# A nanobody against the sheet and loops of ribosomal protein uL18

A surface that mixes aromatic rings, exposed backbone and basic side chains poses an awkward chemical problem: a binder has to cover the greasy parts while finding partners for the polar groups it takes away from water. The site here is such a surface, on large ribosomal subunit protein uL18 from Dehalococcoides mccartyi.

The target sequence: MAKVNAREARIVRHERLRKKVSGTEARPRLCVFRSIENIYTQVINDNCGSTLVQASTKDAELKAELDGKTKTEQAVVIGNLIAKRSLEAGISEVVFDRGGYKYHGRVKALAEAARSGGLKF

The starting nanobody: EVQLVESGGGLVQPGGSLTLSCAASGFTFSGYNNAWYRQAPGKKRELVAGIYTSGIALYMDSVKGRFTISRDNAKNSVYLQMNSLRAEDTAVYYCATLRERGGKEYPVWGQGTLVTVSS

Predicted starting complex, target first:
Amino acid sequence: MAKVNAREARIVRHERLRKKVSGTEARPRLCVFRSIENIYTQVINDNCGSTLVQASTKDAELKAELDGKTKTEQAVVIGNLIAKRSLEAGISEVVFDRGGYKYHGRVKALAEAARSGGLKF
Amino acid sequence: EVQLVESGGGLVQPGGSLTLSCAASGFTFSGYNNAWYRQAPGKKRELVAGIYTSGIALYMDSVKGRFTISRDNAKNSVYLQMNSLRAEDTAVYYCATLRERGGKEYPVWGQGTLVTVSS
């Protein structure tokens, strides 16, 4: 893997990386949005902007499970759920997008739960 | 000294459109996720739409397909284009950003702009 010829090597390397990511399987983006009272997550196809999988603390089916939990504990529940739904949709590998914030708090809790649930990133 | 100022609210008929604007001062929007919230009479303040630092948007089901959030980093502003307005969209709309200080999350709110959709 030579990097000596800057212009041509960069072009060839960039082309190979793009083909690898897009040519075999789309690698969707796992996005996390923190609101004051809720956390939302989406797995998005970057090519068309479509949401493939989603989960949030506003999901009606989670109401009883989330009741009485802290915001960080709720983030764990959402991380587990997005991993479950992603795997059921045939998605096992994602690109994690923490939204420009530091990797801690609710964002960290969600991501670690999603990783423990089987998502690779 | 960090401030958000909303504008663009008003009275509109059902099916109409409005564009809300939020201008930030004292900080730069591009480094943060931004959001629009609304509070209808007698209800809790709720998220309407968010925009990631990447430019990817998040919409609540009740507004998806009708509202569009966008950001203009050069003007340090966030917008909410509201189309096909309904009576249930009547609310005070707030711009918000979550900031961090000492590991804790703090919301920065604007003062709100009233949107009234007459039935």
């Amino acid at each position: 893997m030579a990097k000596v010829n800057a212009r041509e090597a960069r072009i060839v390397r960039h082309e190979r990386l793009r083909k690898k990511v897009s040519g075999t399987e789309a690698r969707p983006r796992l996005c996390v949005f923190r609101s004051i009272e809720n956390i939302y997550t989406q797995v998005i196809n970057d090519n068309c902007g479509s949401t493939l999988v989603q989960a949030s603390t506003k999901d009606a089916e989670l109401k009883a499970e989330l009741d009485g939990k802290t915001k960080t504990e709720q983030a764990v529940v959402i991380g587990n759920l997005i991993a479950k739904r992603s795997l059921e949709a045939g998605i096992s590998e994602v690109v994690f997008d923490r939204g420009g914030y530091k990797y801690h708090g609710r964002v960290k809790a969600l991501a670690e739960a999603a990783r423990s649930g089987g998502l690779k990133f | 000294e960090v401030q958000l100022v909303e504008s663009g609210g008003g009275l509109v008929q059902p099916g109409g459109s409005l564009t809300l604007s939020c201008a930030a001062s004292g900080f730069t929007f591009s480094g943060y996720n931004n959001a629009w919230y609304r509070q209808a009479p007698g209800k809790k303040r709720e998220l309407v739409a968010g925009i990631y630092t990447s430019g990817i948007a998040l919409y609540m089901d009740s507004v998806k397909g009708r509202f569009t959030i966008s950001r203009d980093n050069a003007k340090n502003s966030v917008y909410l284009q509201m189309n096909s307005l309904r009576a249930e969209d009547t609310a005070v709309y707030y711009c918000a950003t979550l900031r961090e200080r000492g590991g804790k999350e703090y919301p920065v709110w604007g003062q709100g702009t009233l949107v009234t959709v007459s039935s």

All structures and outcomes here are predicted rather than measured, and real binding may differ. Numbering runs sequentially along each chain, with no antibody scheme.

At the start, the nanobody's CDR1, CDR2 and framework lie against the strands carrying target F33 and Y40, while CDR3 meets target R34, I36, Y101 and R106.

## CDR3 and CDR1 around target F33 and R34

Trial 1 makes the CDR3 swap E100S, which is inferior to the start by the score. The glutamate forms a salt bridge with target R34 and rests against target Y101. Serine is probably too short for either job, though the variant cannot be placed reliably enough to tell.

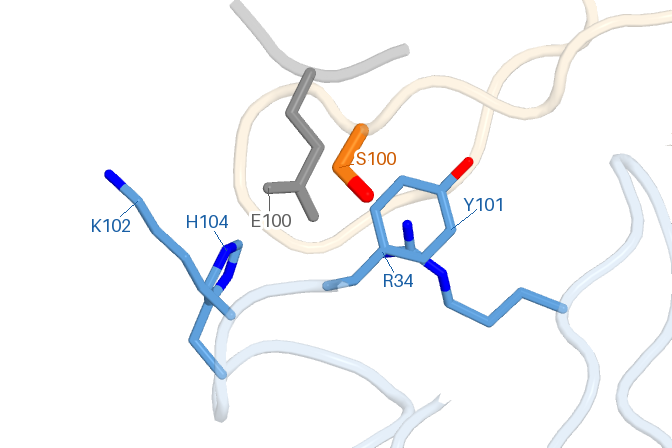
E100S laid onto the earlier design's pose near target R34 and Y101, with the old side chain gray, the new one orange and target residues blue. Here and below, any dashes link polar atoms that lie close in one sampled model; the discussion ignores those that don't recur across predictions.

Trial 2, N33I/N34D in CDR1, also scores as inferior. Binder N33 lies against target F33 and G99, whereas N34 only grazes that phenylalanine. No dependable arrangement emerges for the variant, so the loss of the amide at 33 cannot be separated from the new charge at 34.

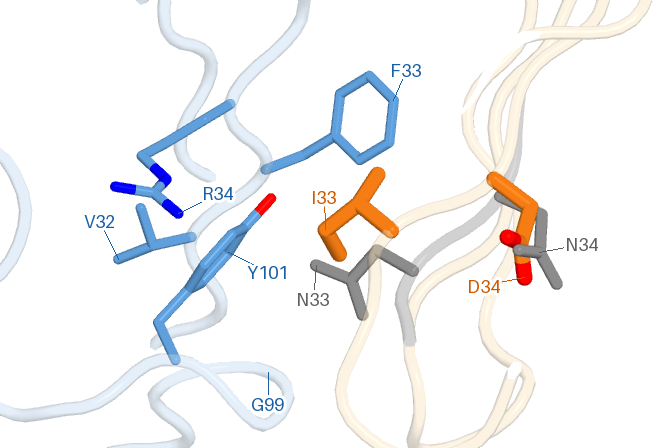
N33I/N34D with target V32, F33, R34, G99 and Y101.

With E100I/P107M in trial 3, the score is again inferior. Isoleucine cannot pair with target R34 as the glutamate does, and a flexible methionine replaces the CDR3 proline that leans on target I36. Either could matter, but the modelled complex is too uncertain to say.

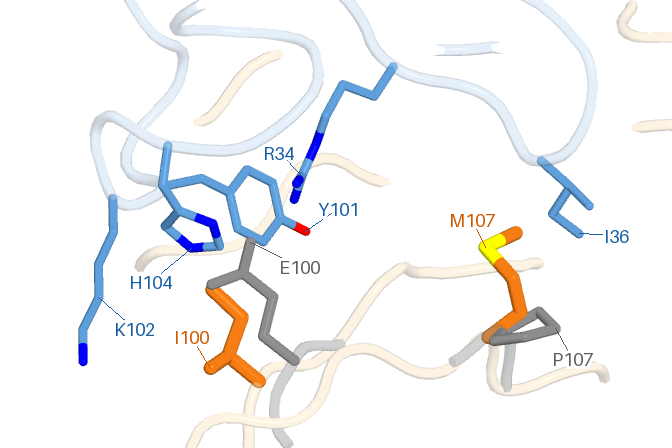
E100I/P107M laid onto the earlier design's pose, near target R34, I36 and Y101.

Trial 4 tries N33Q, which is superior by the score and becomes the working design. Glutamine keeps the contacts with target F33 and G99, reaches target Y101, and hydrogen-bonds to the backbone of target V32 and R34. One extra methylene apparently brings the amide within range of main-chain groups that asparagine misses. Binder L98 gives up its contact with target S35 along the way.

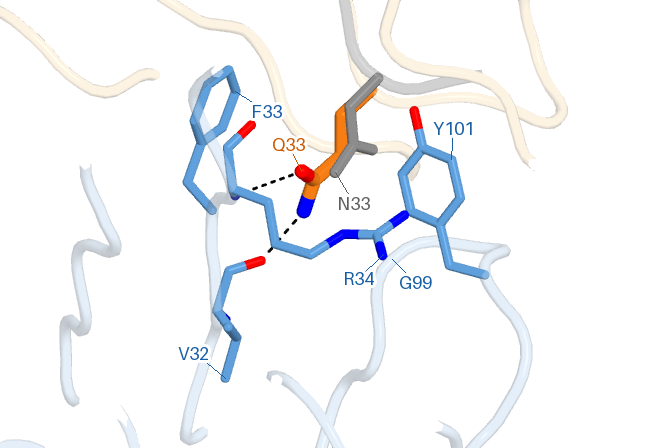
N33Q among target V32, F33, R34, G99 and Y101.

## CDR1 and CDR2 along the sheet and glycine loop

In trial 5, G31D/L58W is inferior to the working design by the score. Binder position 31 only brushes the loop around target G100, before and after. In CDR2, L58 covers target F33, Y40 and Q42; tryptophan keeps only the latter two, and binder M60 comes off target Y40. The larger ring may fit poorly, although the aspartate could share the blame.

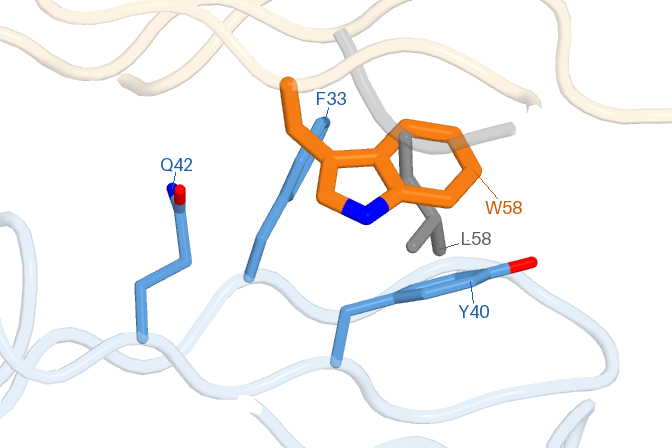
L58W beside target F33, Y40 and Q42.

N34M, in trial 6, leaves the score about level and is not kept. Neither side chain has much to do with the target, skimming only its F33. Binder Q33 loses its bond to target V32, and both Q33 and T53 leave target G99, which suggests that those contacts are dispensable.

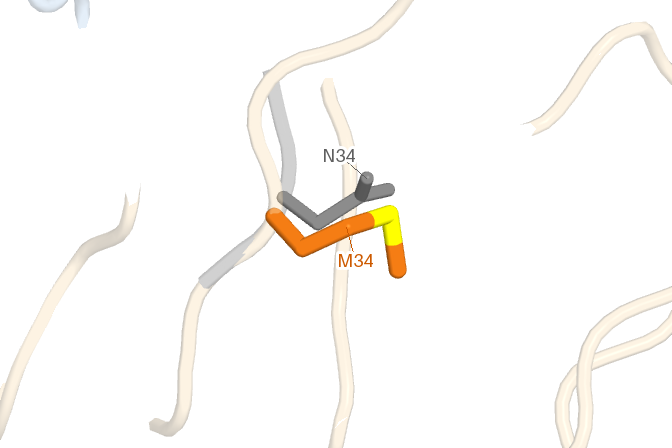
N34M, with no target residue close enough to be drawn.

Trial 7 combines T53L/S54N in CDR2, with an inferior score. Where T53 rests on target G99, L53 makes a hydrogen bond to it between backbones, and position 54 stays marginal near target D97. The nanobody shifts, and its Q33 loses touch with target G99. One new hydrogen bond need not improve an interface that rearranges around it.

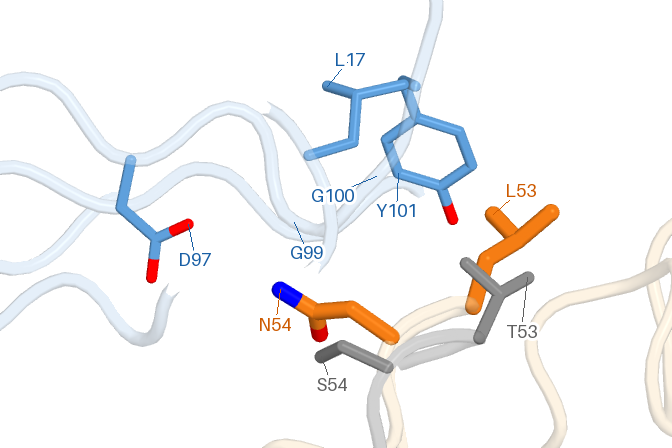
T53L/S54N near target D97, G99 and G100, with the old binder laid onto the new pose.

The score for trial 8, Q33N/S54G/P107D, is inferior too. Shortening residue 33 removes its hydrogen bonds to the target backbone, while G54 hardly reaches the target. D107 trades packing on target I36 for a salt bridge with target R34, and binder E100 loses its own bridge there, as though the carboxylates compete. New contacts elsewhere, including a bond from T53 to target D97, do not make up the difference.

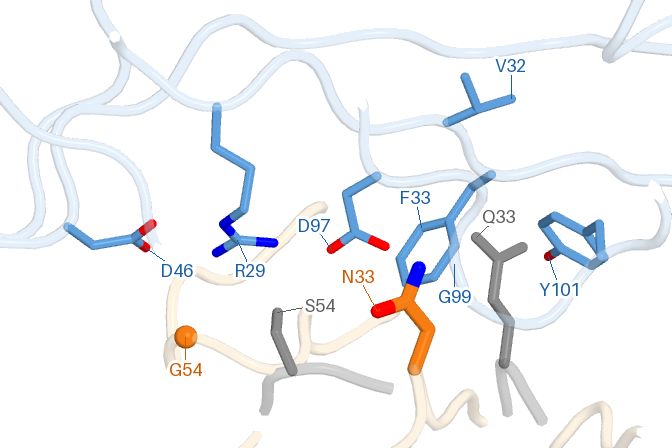
Q33N and S54G near target R29, V32, F33 and D97.

Trial 9 brings N34M/Y52P/E100Q, which is superior by the score, and all three swaps are carried forward. Y52 spreads over target C31, V32 and F33 and bonds to target Q42; proline retains only the cysteine contact. However, the backbones of binder S54 and I56 now bond to target R29 and Q42, perhaps because a smaller residue lets CDR2 settle against the sheet.

Q100 gives up the salt bridge to target R34 but lies along target Y101 and K102, bonding to the lysine's backbone. The backbone of binder Q33 also gains a bond to target Y101, and M34 remains peripheral. No single swap can take the credit.

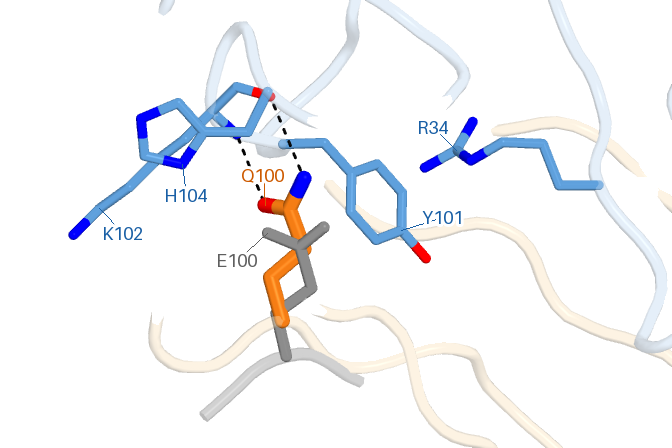
E100Q with target R34, Y101, K102 and H104.

Trial 10, G31S/Y32Q/M34Y, scores on a par with the new working design and is set aside. Binder positions 31 and 32 lose their hydrogen bonds to the backbone of target G100. In exchange, Q32 bonds to target Y101 and T53 to the backbone of target G99, so gains and losses may cancel. Even tyrosine at binder position 34 scarcely meets the target.

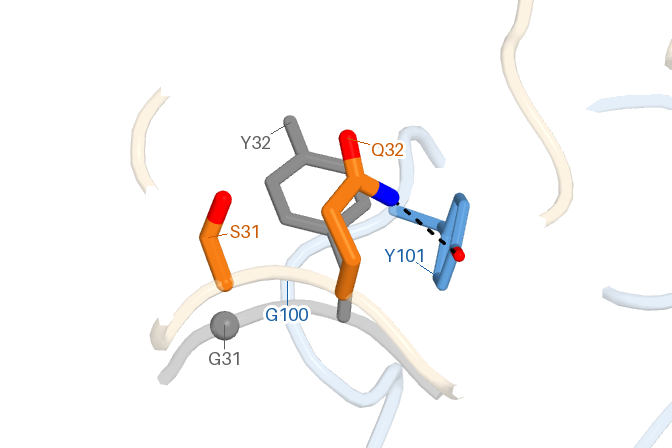
Y32Q and G31S beside target G100 and Y101.

## The framework, the sheet and the basic edge

In trial 11, A35W/I56H proves far inferior by the score. The small framework residue A35 just reaches target F33, whereas tryptophan presses against target F33, R34, S35 and Y40 and bonds to the arginine's backbone. Binder L47 loses target F33, possibly crowded out. H56 moves from target S50 and T51 to I44 and G49, and its backbone bond to target Q42 disappears. The added bulk seems to disrupt an existing fit, though neither swap is tested alone.

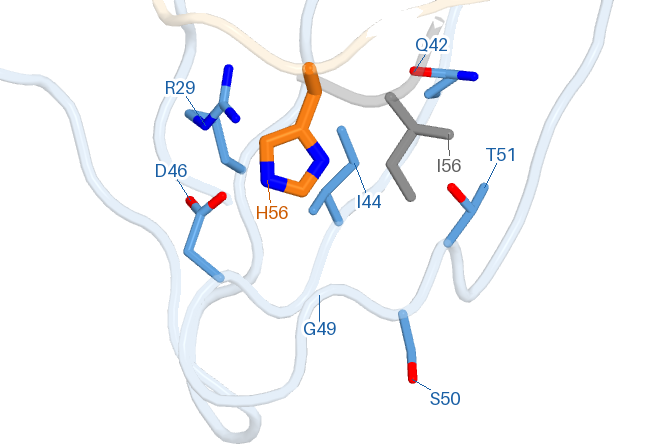
I56H among target Q42, I44, G49, S50 and T51.

P52T, in trial 12, is roughly equivalent by the score, so proline stays. Threonine sits on target F33 in place of C31. CDR2 loses its backbone bonds to target R29 and Q42, but S54 finds target D97 and M60 returns to target Y40. The loop appears to have two comparable ways of lying here.

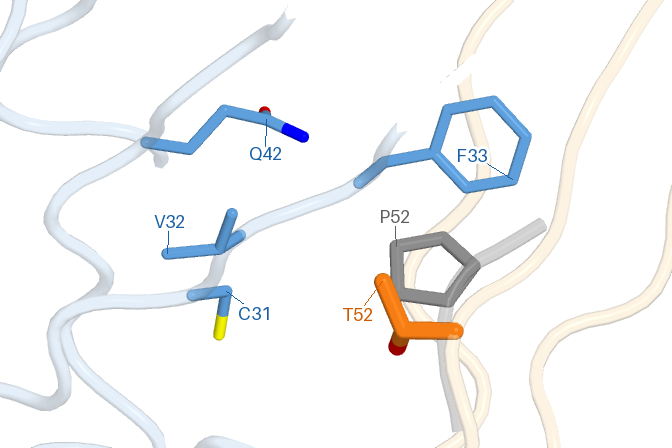
P52T with target C31, V32, F33 and Q42.

Trial 13 pairs Y32R/E105Y and comes out inferior by the score. R32 still touches target Y101 but loses the tyrosine's hold on target G100. In CDR3, E105 forms salt bridges with target R34 and R106, which tyrosine replaces with packing and a neutral hydrogen bond to the former. Both swaps make the binder more positive, which plausibly suits this basic surface poorly.

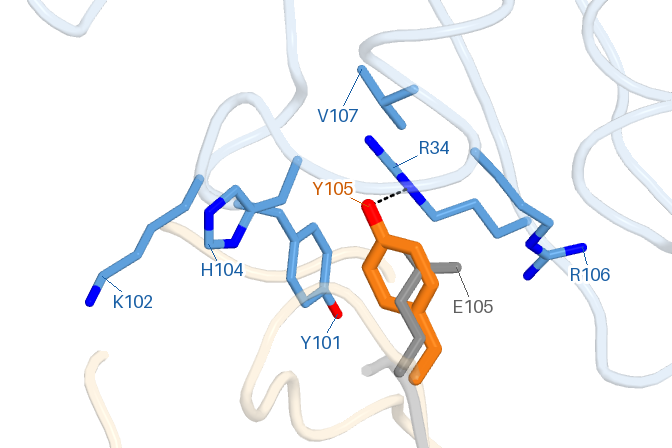
E105Y near target R34, Y101 and R106.

For trial 14, A35F/P52M/L58I, the score is far inferior. F35 pushes against target R34 and S35, M52 adds target F33 to its cysteine contact, and I58 lacks the leucine's contact with target Q42. The nanobody shifts, and its L47 again loses target F33. That shared loss casts suspicion on aromatic residues at position 35, although both come with other swaps.

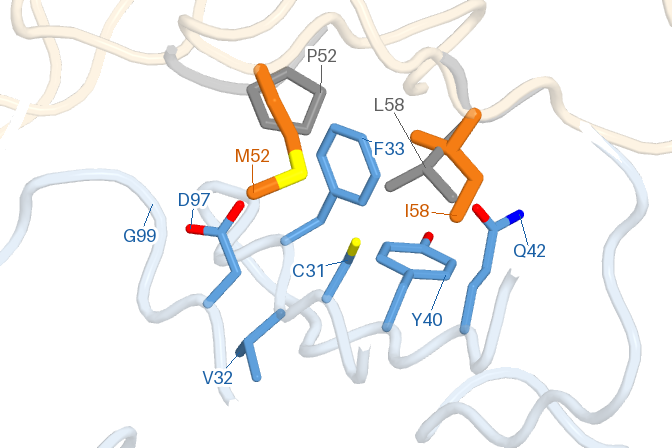
L58I and P52M near target C31, F33, Y40 and Q42, with the old binder laid onto the new pose.

## CDR1 and CDR3 around target Y101

Trial 15 makes G31S/Q100E; it is superior by the score, and both swaps join the working design. S31 keeps the glycine's backbone bond to target G100. Glutamate restores the salt bridge with target R34 while holding, as glutamine does, target Y101 and the backbone of K102. Adding charge at the same side-chain length is the likelier explanation, but a contribution from serine is not excluded.

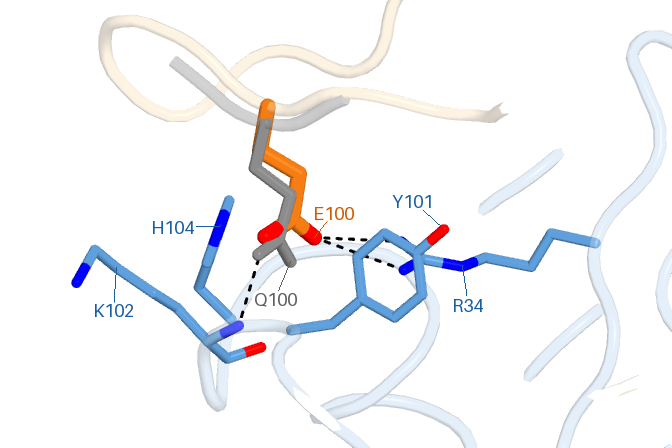
Q100E near target R34, Y101 and K102, with the old binder laid onto the new pose.

T53S/L98D, in trial 16, scores as far inferior. Position 53 stays at the fringe of target G99. In CDR3, L98 nestles against target R34 and Y101; aspartate keeps the backbone bond to the tyrosine and gains a salt bridge to the arginine, but loses the packing. Binder Y32 also loses its bond to target G100. This spot probably needs nonpolar cover more than another charge.

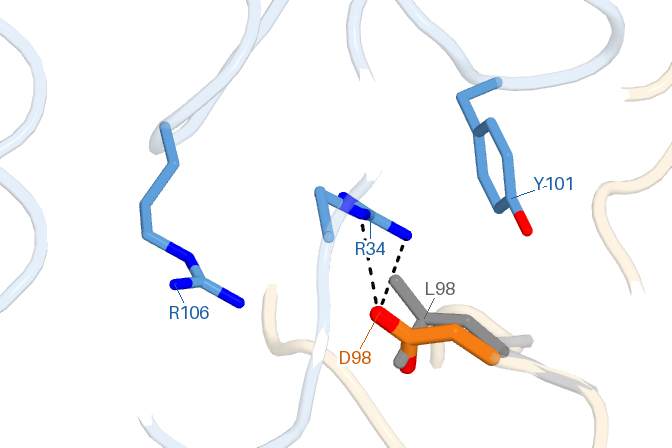
L98D with target R34, Y101 and R106.

Trial 17 introduces S31P/G50E/L98G and is far inferior by the score. Proline constrains a backbone that bonds to target G100, glutamate adds bulk and charge close to target F33, and glycine removes the leucine's packing surface. With no trustworthy placement of the variant, these remain possible causes only.

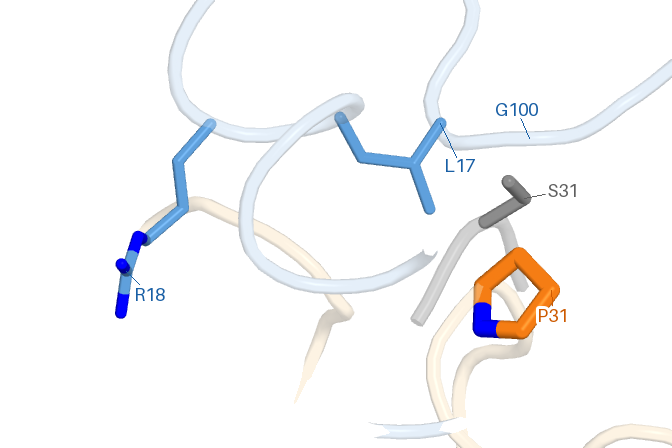
S31P near target L17, R18 and G100.

In trial 18, Q33Y alone gives a far inferior score. Glutamine fits against target F33 and Y101 while bonding to the backbone of target R34. The tyrosine variant has no reliable modelled position, but a rigid ring is presumably too large to stand in for that slender amide.

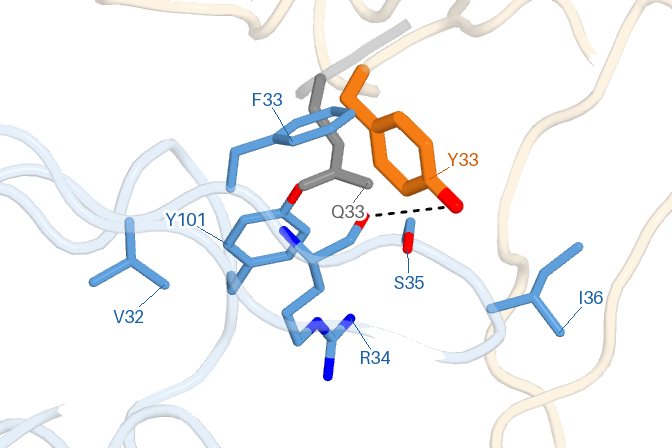
Q33Y among target F33, R34, S35 and Y101.

Trial 19, E100D, is inferior by the score. Aspartate keeps the salt bridge with target R34, yet exchanges target Y101 and the K102 backbone for target H104. Binder S31 and Y32 also lose their bonds to target G100. Since the charge is unchanged, reach seems to matter here in its own right.

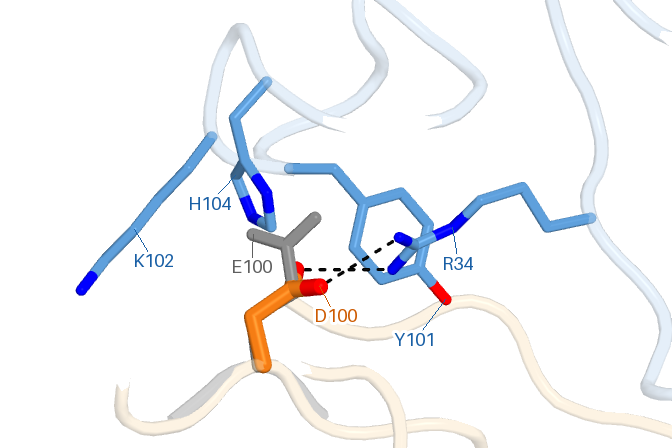
E100D with target R34, Y101, K102 and H104.

## The whole interface

The best design in the series is that of trial 15, far superior to the start by the score and with a confidently predicted interface. It differs from the start by G31S/N33Q/N34M/Y52P, position 100 having returned to glutamate.

Its sequence: EVQLVESGGGLVQPGGSLTLSCAASGFTFSSYQMAWYRQAPGKKRELVAGIPTSGIALYMDSVKGRFTISRDNAKNSVYLQMNSLRAEDTAVYYCATLRERGGKEYPVWGQGTLVTVSS

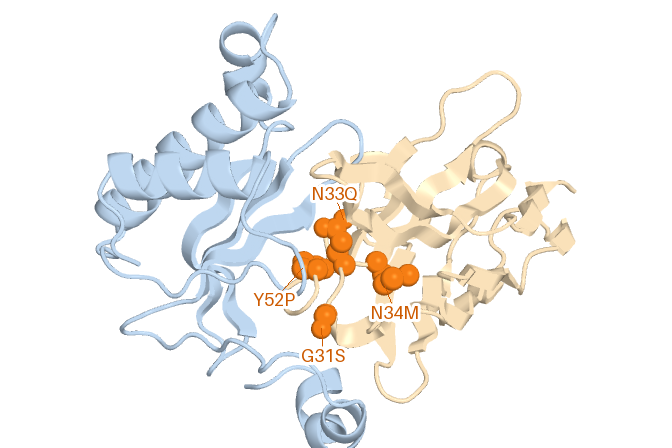
The whole final complex, with the target pale blue, the binder pale orange and side chains that differ from the start as orange spheres.

The predictions favor a binder that covers target F33 and Y101, satisfies the nearby backbone and offers acids to target R34 and R106. Single swaps give the clearest support to glutamine at binder position 33 and glutamate at 100, both long enough to reach the target's main chain. Combined swaps suggest keeping leucine at 58 and 98, glutamate at 105 and a small residue at 35. Binder Y37, P107 and W109 cover target I36, although the two aromatics are never varied.

Binder position 34 appears tolerant, and 52 accepts proline or threonine. The predictions argue against aromatic bulk at 33 or 35, a shorter side chain at 100, and giving up nonpolar packing at 98 or 107 for one more salt bridge.